# Editing a minibinder against a PIN family toxin

The target is a putative bacterial toxin-antitoxin system toxin component of the PIN family.

Target sequence: MPTGSKKVKVVLDTNVFVSGLNFEGKESRVLILFYRGEIEVYLSIFILEELKRILKRKFRWEEGQIKRTLNKIKNSAVVVHPKSKVSVIKEKDSDNRILECALEVKADYIISGDTKHLQPLKEFQGIPILSPAQFLATISRE

Starting minibinder: QNKAAQNALYRLFEIALMSETMKDPKKDEKLFQLYDEYYEKIKESKSPEEDEKLLKEFKKKVKEIQ

The predicted pose of the binder on its target:
């Protein structure tokens, strides 16, 4: 792409999607940037399947609503298939799937509300891990 | 700050964005602009009655986009 401008590349923790899809708040504001194409979001099949499972089982979304929402997310995001394995988080292996995705695409940021495992790392291989609030402050437009 | 009204606005916006009628990028852009406008109006709202009026207006204008 010879434009000379570059969108910010991010990977969102699954719970950013979950919170942003169910409630207005910092997470939903990040998702709106994503839907508008103002940030470039990368995700994996693992993340999509985890999101589907949570919306169905914990939030009891109707199947049709889940399908329309996942289609919108897939069509707005870049779906990747991480080649490298990450095992730095021992307590919750699914968080390693977030790090793998970010490493694969050389993301500019990982966005997570997880204060127990992801945020305490502060960064992974040079990729900052920010809360939704911290990310929104960084871009300062909303 | 009326959190209930902000949630209600977001729910109306999200339902519209995910609907079949929002497969048109021009309609998506109109919806984003409309949401931003009403988000600011509700943020500055001074009463629950004004919130309800704003939510009704938003819902009507969303249908006009659809």
């Amino acid at each position: 792409m010879p434009t000379g401008s570059k969108k910010v590349k991010v990977v969102l923790d699954t719970n950013v999607f979950v919170s942003g899809l169910n409630f207005e708040g910092k997470e939903s504001r990040v998702l709106i940037l994503f839907y508008r194409g103002e940030i470039e979001v990368y995700l994996s099949i693992f993340i999509l399947e985890e999101l589907k499972r949570i919306l169905k089982r914990k939030f009891r979304w109707e199947e049709g609503q889940i399908k329309r929402t996942l289609n919108k997310i897939k069509n707005s995001a870049v779906v990747v298939h991480p080649k490298s394995k990450v095992s730095v988080i021992k307590e919750k292996d699914s968080d390693n799937r977030i790090l793998e995705c970010a490493l694969e695409v050389k993301a500019d940021y990982i966005i997570s509300g997880d204060t127990k495992h992801l945020q305490p790392l502060k960064e992974f291989q040079g990729i900052p891990i920010l809360s939704p609030a911290q990310f929104l402050a960084t871009i300062s437009r909303e | 700050q009326n959190k209930a009204a902000q949630n209600a606005l977001y729910r109306l916006f999200e339902i519209a964005l995910m609907s079949e009628t929002m497969k048109d990028p021009k309609k998506d852009e109109k919806l984003f602009q409309l949401y931003d406008e009403y988000y600011e109006k509700i943020k500055e709202s001074k009463s629950p009655e004004e919130d309800e009026k704003l939510l009704k207006e938003f819902k009507k204008k969303v249908k006009e986009i659809q």

All structures and outcomes here are computed predictions, untested by experiment.

## Contacts around the target's L21 and E24

The first variant combined E14→L, D28→E and F32→Q, and in the model it appeared to bind far worse than the starting design. Binder E14 had rested against target L21, D28 had formed a salt bridge with target K72, and F32 had lain against target Y35 and R36. No reliable pose emerged to show what replaced these contacts, and the starting design remained the incumbent.

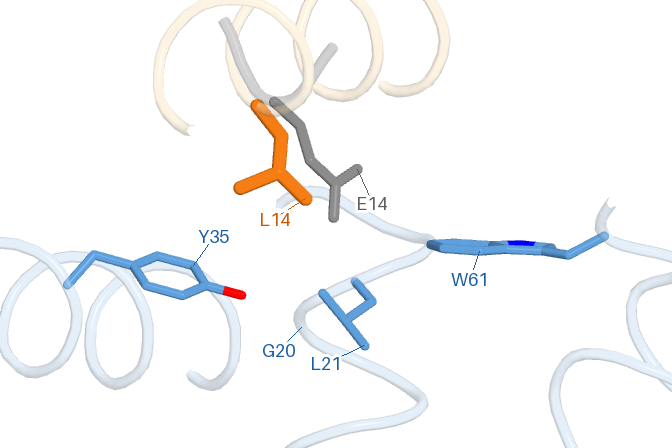
E14→L near target L21, Y35 and W61, with the old side chain gray, the new one orange and target residues blue. Throughout, dashed lines are the polar contacts of just the one model drawn; the discussion ignores those that don't recur across predictions.

With N7→K, Y35→R and Y39→W in place, predicted binding was far weaker than the incumbent's. Binder N7 had hydrogen-bonded to the backbone of target E24, and Y35 had touched target I32. Tryptophan lacks the hydroxyl that Y39 could offer its hydrogen-bond partner, target R29. The variant found no convincing placement and was dropped.

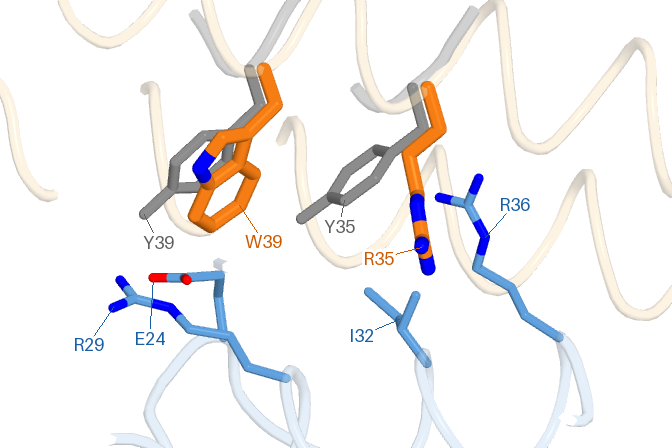
Y39→W and Y35→R, laid onto the earlier pose, near target E24, R29, I32 and R36.

A binder carrying K3→N, N7→K and E14→W was also expected to bind far worse, and was discarded. Binder K3 had held target E24 through a salt bridge and a backbone hydrogen bond. Moving the positive charge one turn along helix 1 and adding bulk beside target L21 left no dependable pose.

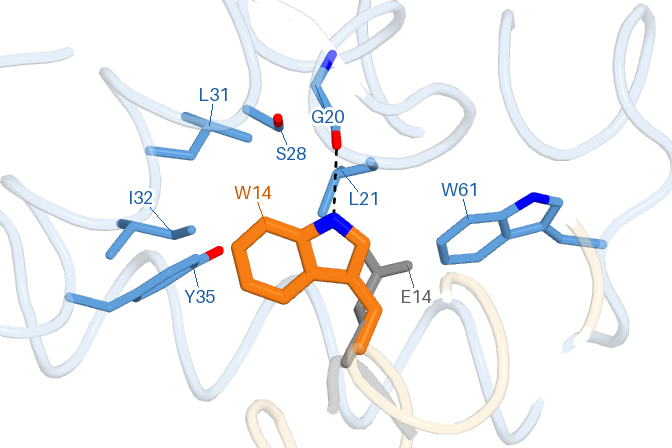
E14→W near target L21, L31, I32 and W61.

Built into the incumbent, Q6→E, Y10→F and F32→Y greatly loosened modelled binding and were not kept. Binder Q6 had only grazed target E24, whose charge a glutamate could repel. Y10 had nestled against target G20, F23, E24 and S28, hydrogen-bonding to the G20 backbone, which a phenylalanine ring cannot do. The new contacts could not be resolved.

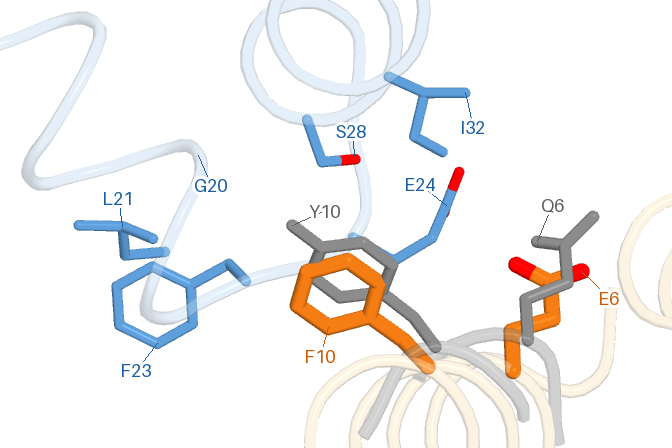
Y10→F and Q6→E near target G20, F23, E24 and S28.

K3→H, D28→Y and Y35→V probably left the binder holding far less tightly, by prediction, so the incumbent stood. Its salt bridges to target E24 and K72 both lost their charged binder partner, and valine offered less reach toward target I32. With no clear pose, these remained only possible causes.

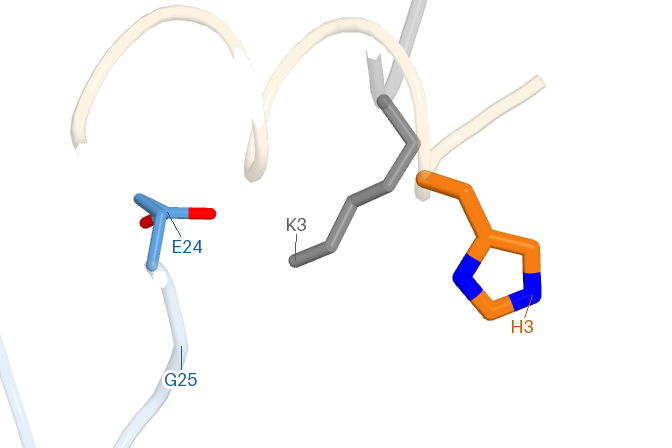
K3→H, laid onto the earlier pose, near target E24 and G25.

## The aromatic face and the target's I32 and R36

The variant with F13→G, Y35→E and Y39→I was predicted to bind far worse and was set aside. Binder F13 and Y35 had both covered target I32, a greasy side chain poorly served by glycine or a carboxylate. Isoleucine could not reproduce the hydrogen bond from Y39 to target R29. No pose was trustworthy.

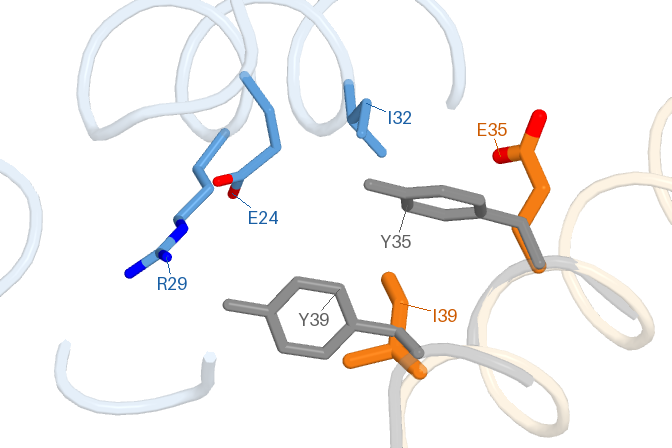
Y39→I and Y35→E, laid onto the earlier pose, near target E24, R29 and I32.

In the model, Y10→L, F32→L and Y39→G appeared to make a far poorer binder, with no settled pose. These edits stripped away rings that had met the target around F23, R36 and E24, along with the tyrosine hydroxyls. Lost packing and hydrogen bonding may both have mattered, and nothing was retained.

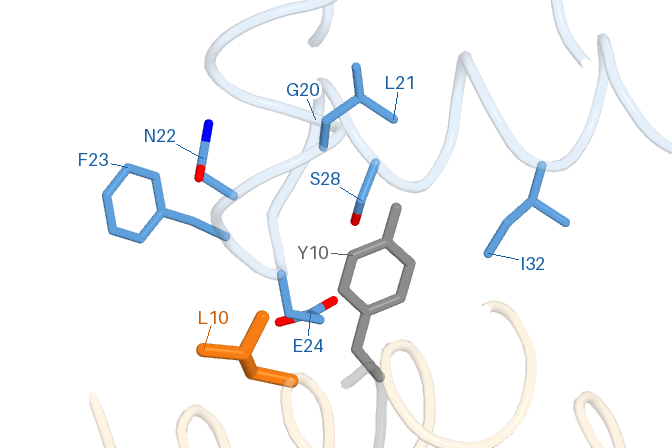
Y10→L, laid onto the earlier pose, near target G20, F23, E24 and S28.

With Y10→R, E14→Q and Y35→R in place, computed binding fell far below the incumbent's. Arginine might in principle pair with target E24, but it is a flexible, charged substitute for rings that had lain against target F23 and I32. The model could not place this variant, and it was dropped.

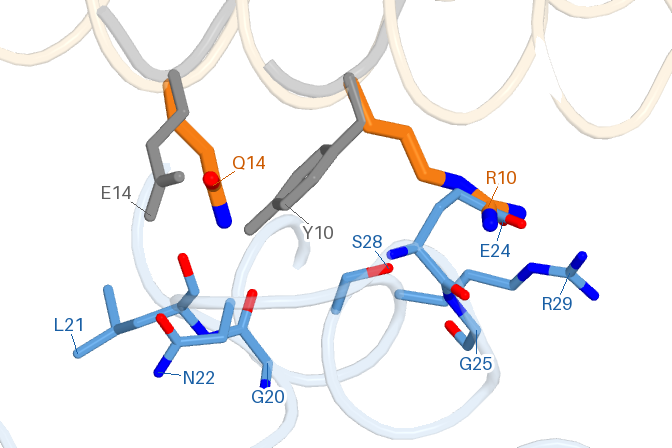
Y10→R and E14→Q, laid onto the earlier pose, near target L21, E24 and S28.

The combination of Y10→E, E29→R and F32→L was expected to bind far worse and went no further. Binder E29 had only brushed target R36. The edits risked putting like charges near both that arginine and target E24, although no credible pose was available to confirm repulsion.

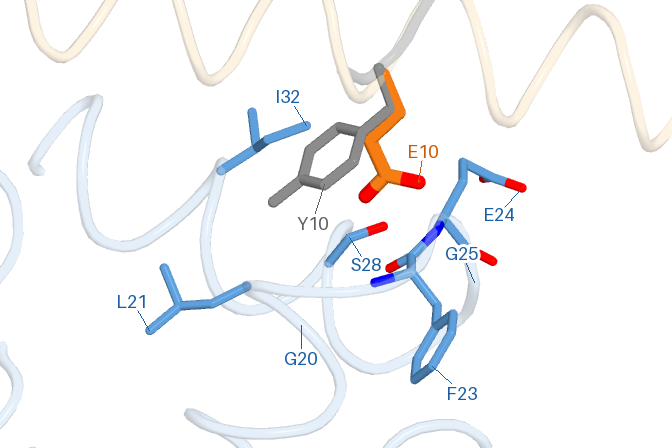
Y10→E, laid onto the earlier pose, near target G20, F23, E24 and S28.

Introduced together, E14→Q, F32→M and D36→T sharply weakened predicted binding and were rejected. Binder D36 had formed a salt bridge with target R36, and F32 had leaned on the same arginine. Losing both charge and ring there might have been costly, but the placement was too uncertain to tell.

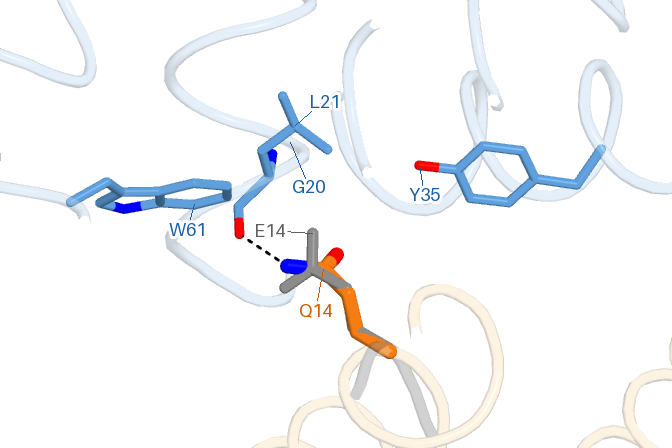
E14→Q near target G20, L21, Y35 and W61.

E14→R, Y35→R and D36→L probably left the binder attached far less tightly, the model suggested, and the incumbent stayed. The edits brought positive charges to positions facing the hydrophobic target residues L21 and I32, and removed an acidic partner of target R36. No firm pose resulted.

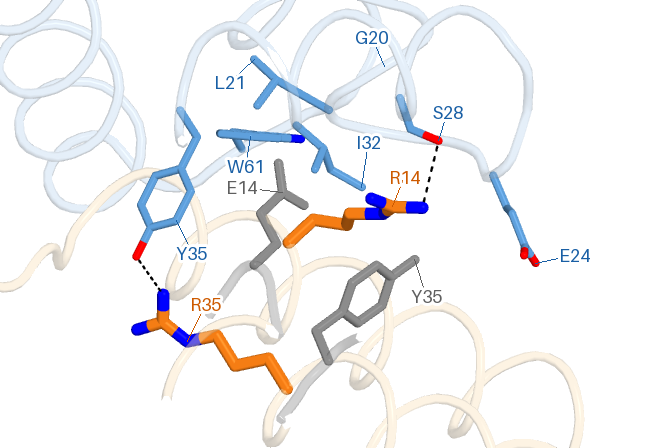
E14→R and Y35→R near target L21, E24, I32 and W61.

## The middle of helix 1 and the target's Y35 and K72

The variant with Q6→E, Y10→F and M18→G was predicted to bind far worse, and was dropped without a usable pose. Binder M18 had reached target Y35, T69 and K72, packing that glycine cannot supply. The other two edits had already appeared in an equally unsuccessful variant, so glycine could not be singled out.

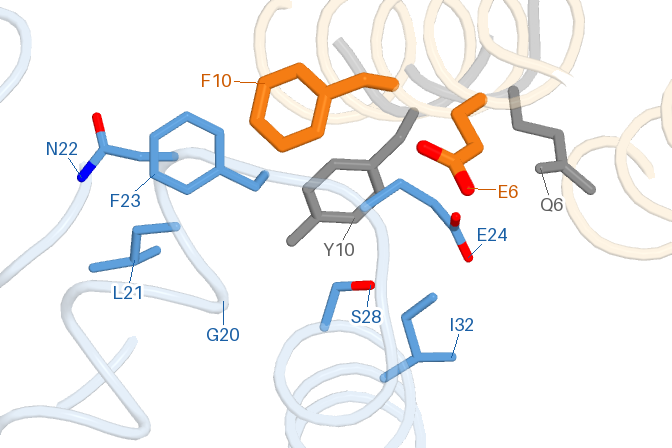
Y10→F and Q6→E, laid onto the earlier pose, near target G20, F23, E24 and S28.

In the model, K3→V, F13→N and E14→S appeared to leave a much weaker binder, which was not kept. Valine could not pair with target E24, and small polar side chains were presumably poor cover for target I32 and L21. The binder's position was undetermined.

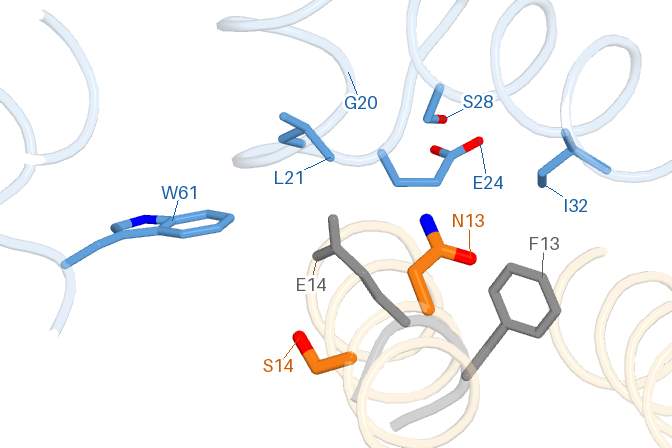
F13→N and E14→S, laid onto the earlier pose, near target L21, S28 and I32.

With F32→Y, Y35→L and Y39→Q in place, the target was engaged far less well in the prediction, and the incumbent held. These helix 2 edits preserved a ring for target Y35, a hydrophobe for target I32 and a possible hydrogen-bond partner for target R29. No reliable pose emerged, and the old contacts did not readily explain why.

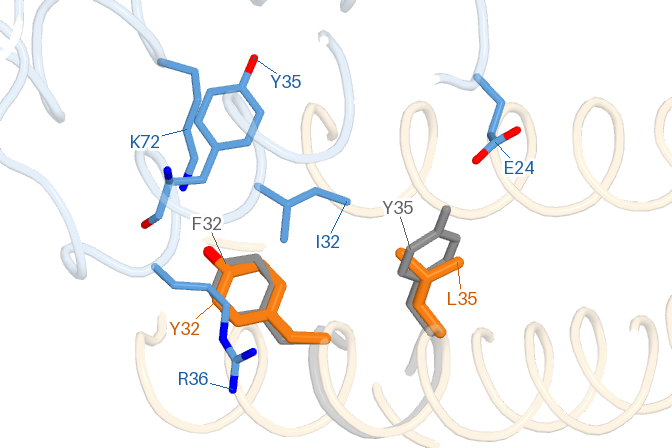
F32→Y and Y35→L near target I32, Y35 and R36.

A binder bearing Q6→L, L17→G and F32→T was expected to bind far worse, and was discarded. Binder L17 had packed against target Y35 and K72, so shrinking it together with F32 probably uncovered that tyrosine. Glycine may also have destabilized helix 1. There was no dependable pose to inspect.

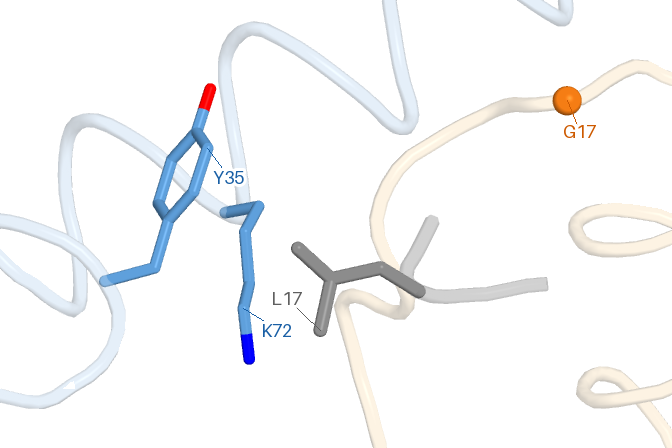
L17→G, laid onto the earlier pose, near target Y35 and K72.

Added to the incumbent, Y10→K, M18→E and Y35→I greatly loosened computed binding and were not retained. Binder K10 and E18 might have paired with target E24 and K72, but the variant never settled into a clear pose. The ring and methionine packing they replaced may have mattered more.

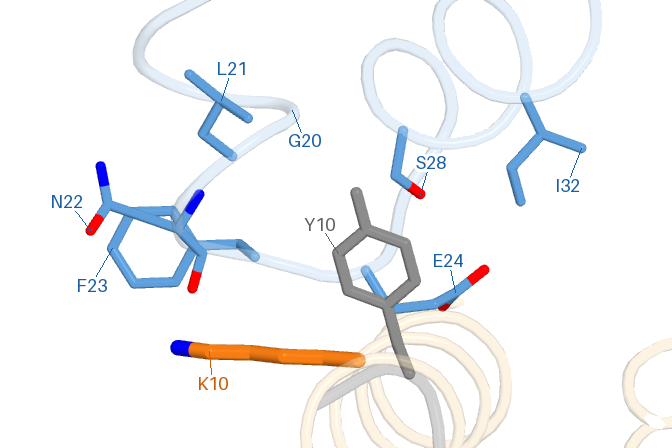
Y10→K, laid onto the earlier pose, near target G20, F23, E24 and S28.

F13→V, E14→L and F32→Q probably left the binder holding far more tightly, by prediction, and this variant became the incumbent. The pose shifted. Binder V13 touched target Y35 as well as I32, while L14 gave target L21 a hydrophobic partner. Q32 stayed against target Y35 and added a hydrogen bond to its backbone, which the phenylalanine ring could not make.

Elsewhere, binder K3 and N7 lost their bonds to target E24. In exchange, Q6 hydrogen-bonded to target R29, and Y10 to the backbone of target L21 and F23. E14→L and F32→Q had fared badly alongside D28→E, so the smaller V13 may have allowed the binder to reseat, but no variant tested it alone.

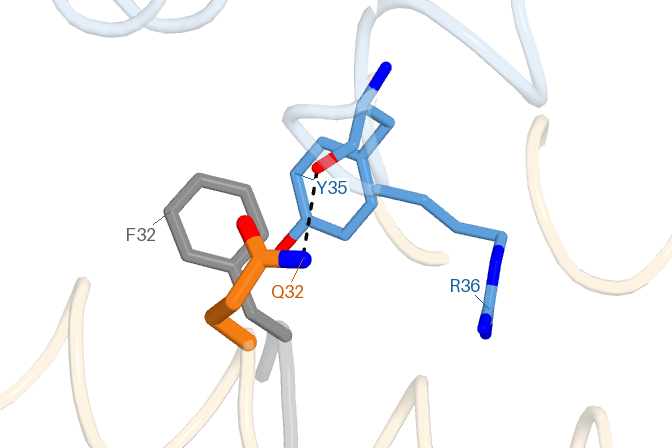
F32→Q near target Y35 and R36, with the old binder laid onto the new pose.

The variant adding N7→E, R11→K and D28→E was predicted to bind better than this incumbent, and replaced it. Binder E28 kept the salt bridge to target K72 with a longer side chain. Position 11 made no steady contact before or after, and E7 brought a like charge close to target E24, which N7 had only skimmed.

The backbone of binder E20 gained a hydrogen bond to target K72, while binder T21 lost its own, and binder L31 came away from target Y35. Rearrangement around K72 may have helped, but the contacts did not clearly explain the gain.

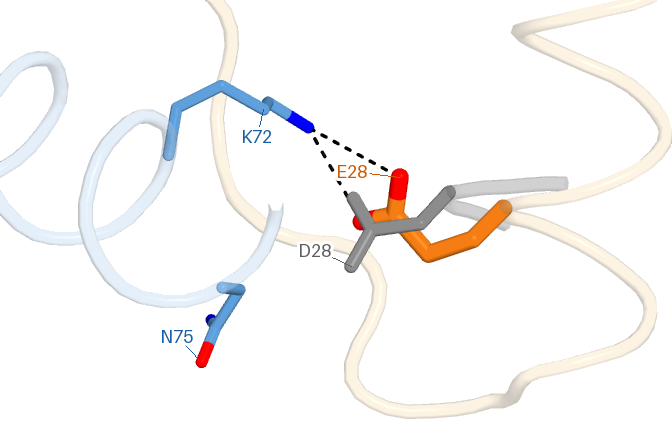
D28→E near target K72 and N75.

## What the target wants from a binder

The best design overall carried N7→E, R11→K, F13→V, E14→L, D28→E and F32→Q. It had a confidently modelled interface and was predicted to bind far better than the start.

Final minibinder: QNKAAQEALYKLVLIALMSETMKDPKKEEKLQQLYDEYYEKIKESKSPEEDEKLLKEFKKKVKEIQ

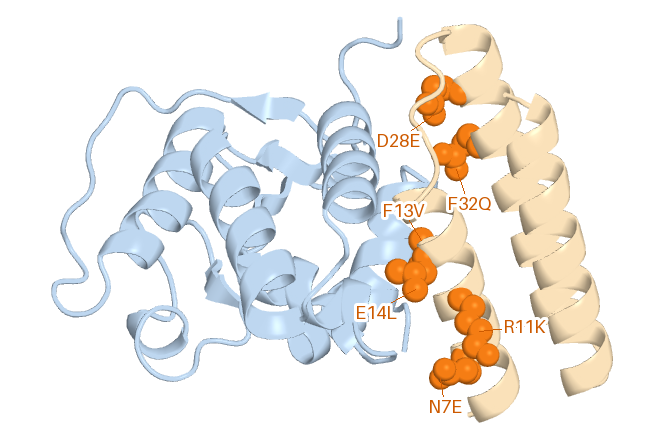
The final complex, with the target pale blue, the binder pale orange and side chains that differ from the start as orange spheres.

The predictions favored a hydrophobic stripe along binder helix 1: a compact V13 against target I32 and Y35, L14 and L17 on target L21, and M18 reaching target W61 and Q65. Beside it, binder Y10 supplied a ring for packing and a hydroxyl for the backbone of target L21 and F23, while Q6 hydrogen-bonded to target R29.

On helix 2, they favored acids at 28 and 36 for target K72 and R36, and a glutamine at 32 for the backbone of target Y35. Binder Y35 and Y39 provided aromatic cover across target I32, Y35 and R36. In the binder's loop, S19 and the E20 backbone also held target K72.

The predictions argued against replacing the binder's tyrosines at 10, 35 and 39, putting glycine into the hydrophobic stripe, or removing the acids at 28 and 36. The like charge between binder E7 and target E24 was tolerated, with no evidence that it helped. Because edits always came in groups, these preferences are inferences, and an edit that fares badly in one combination may still belong in another.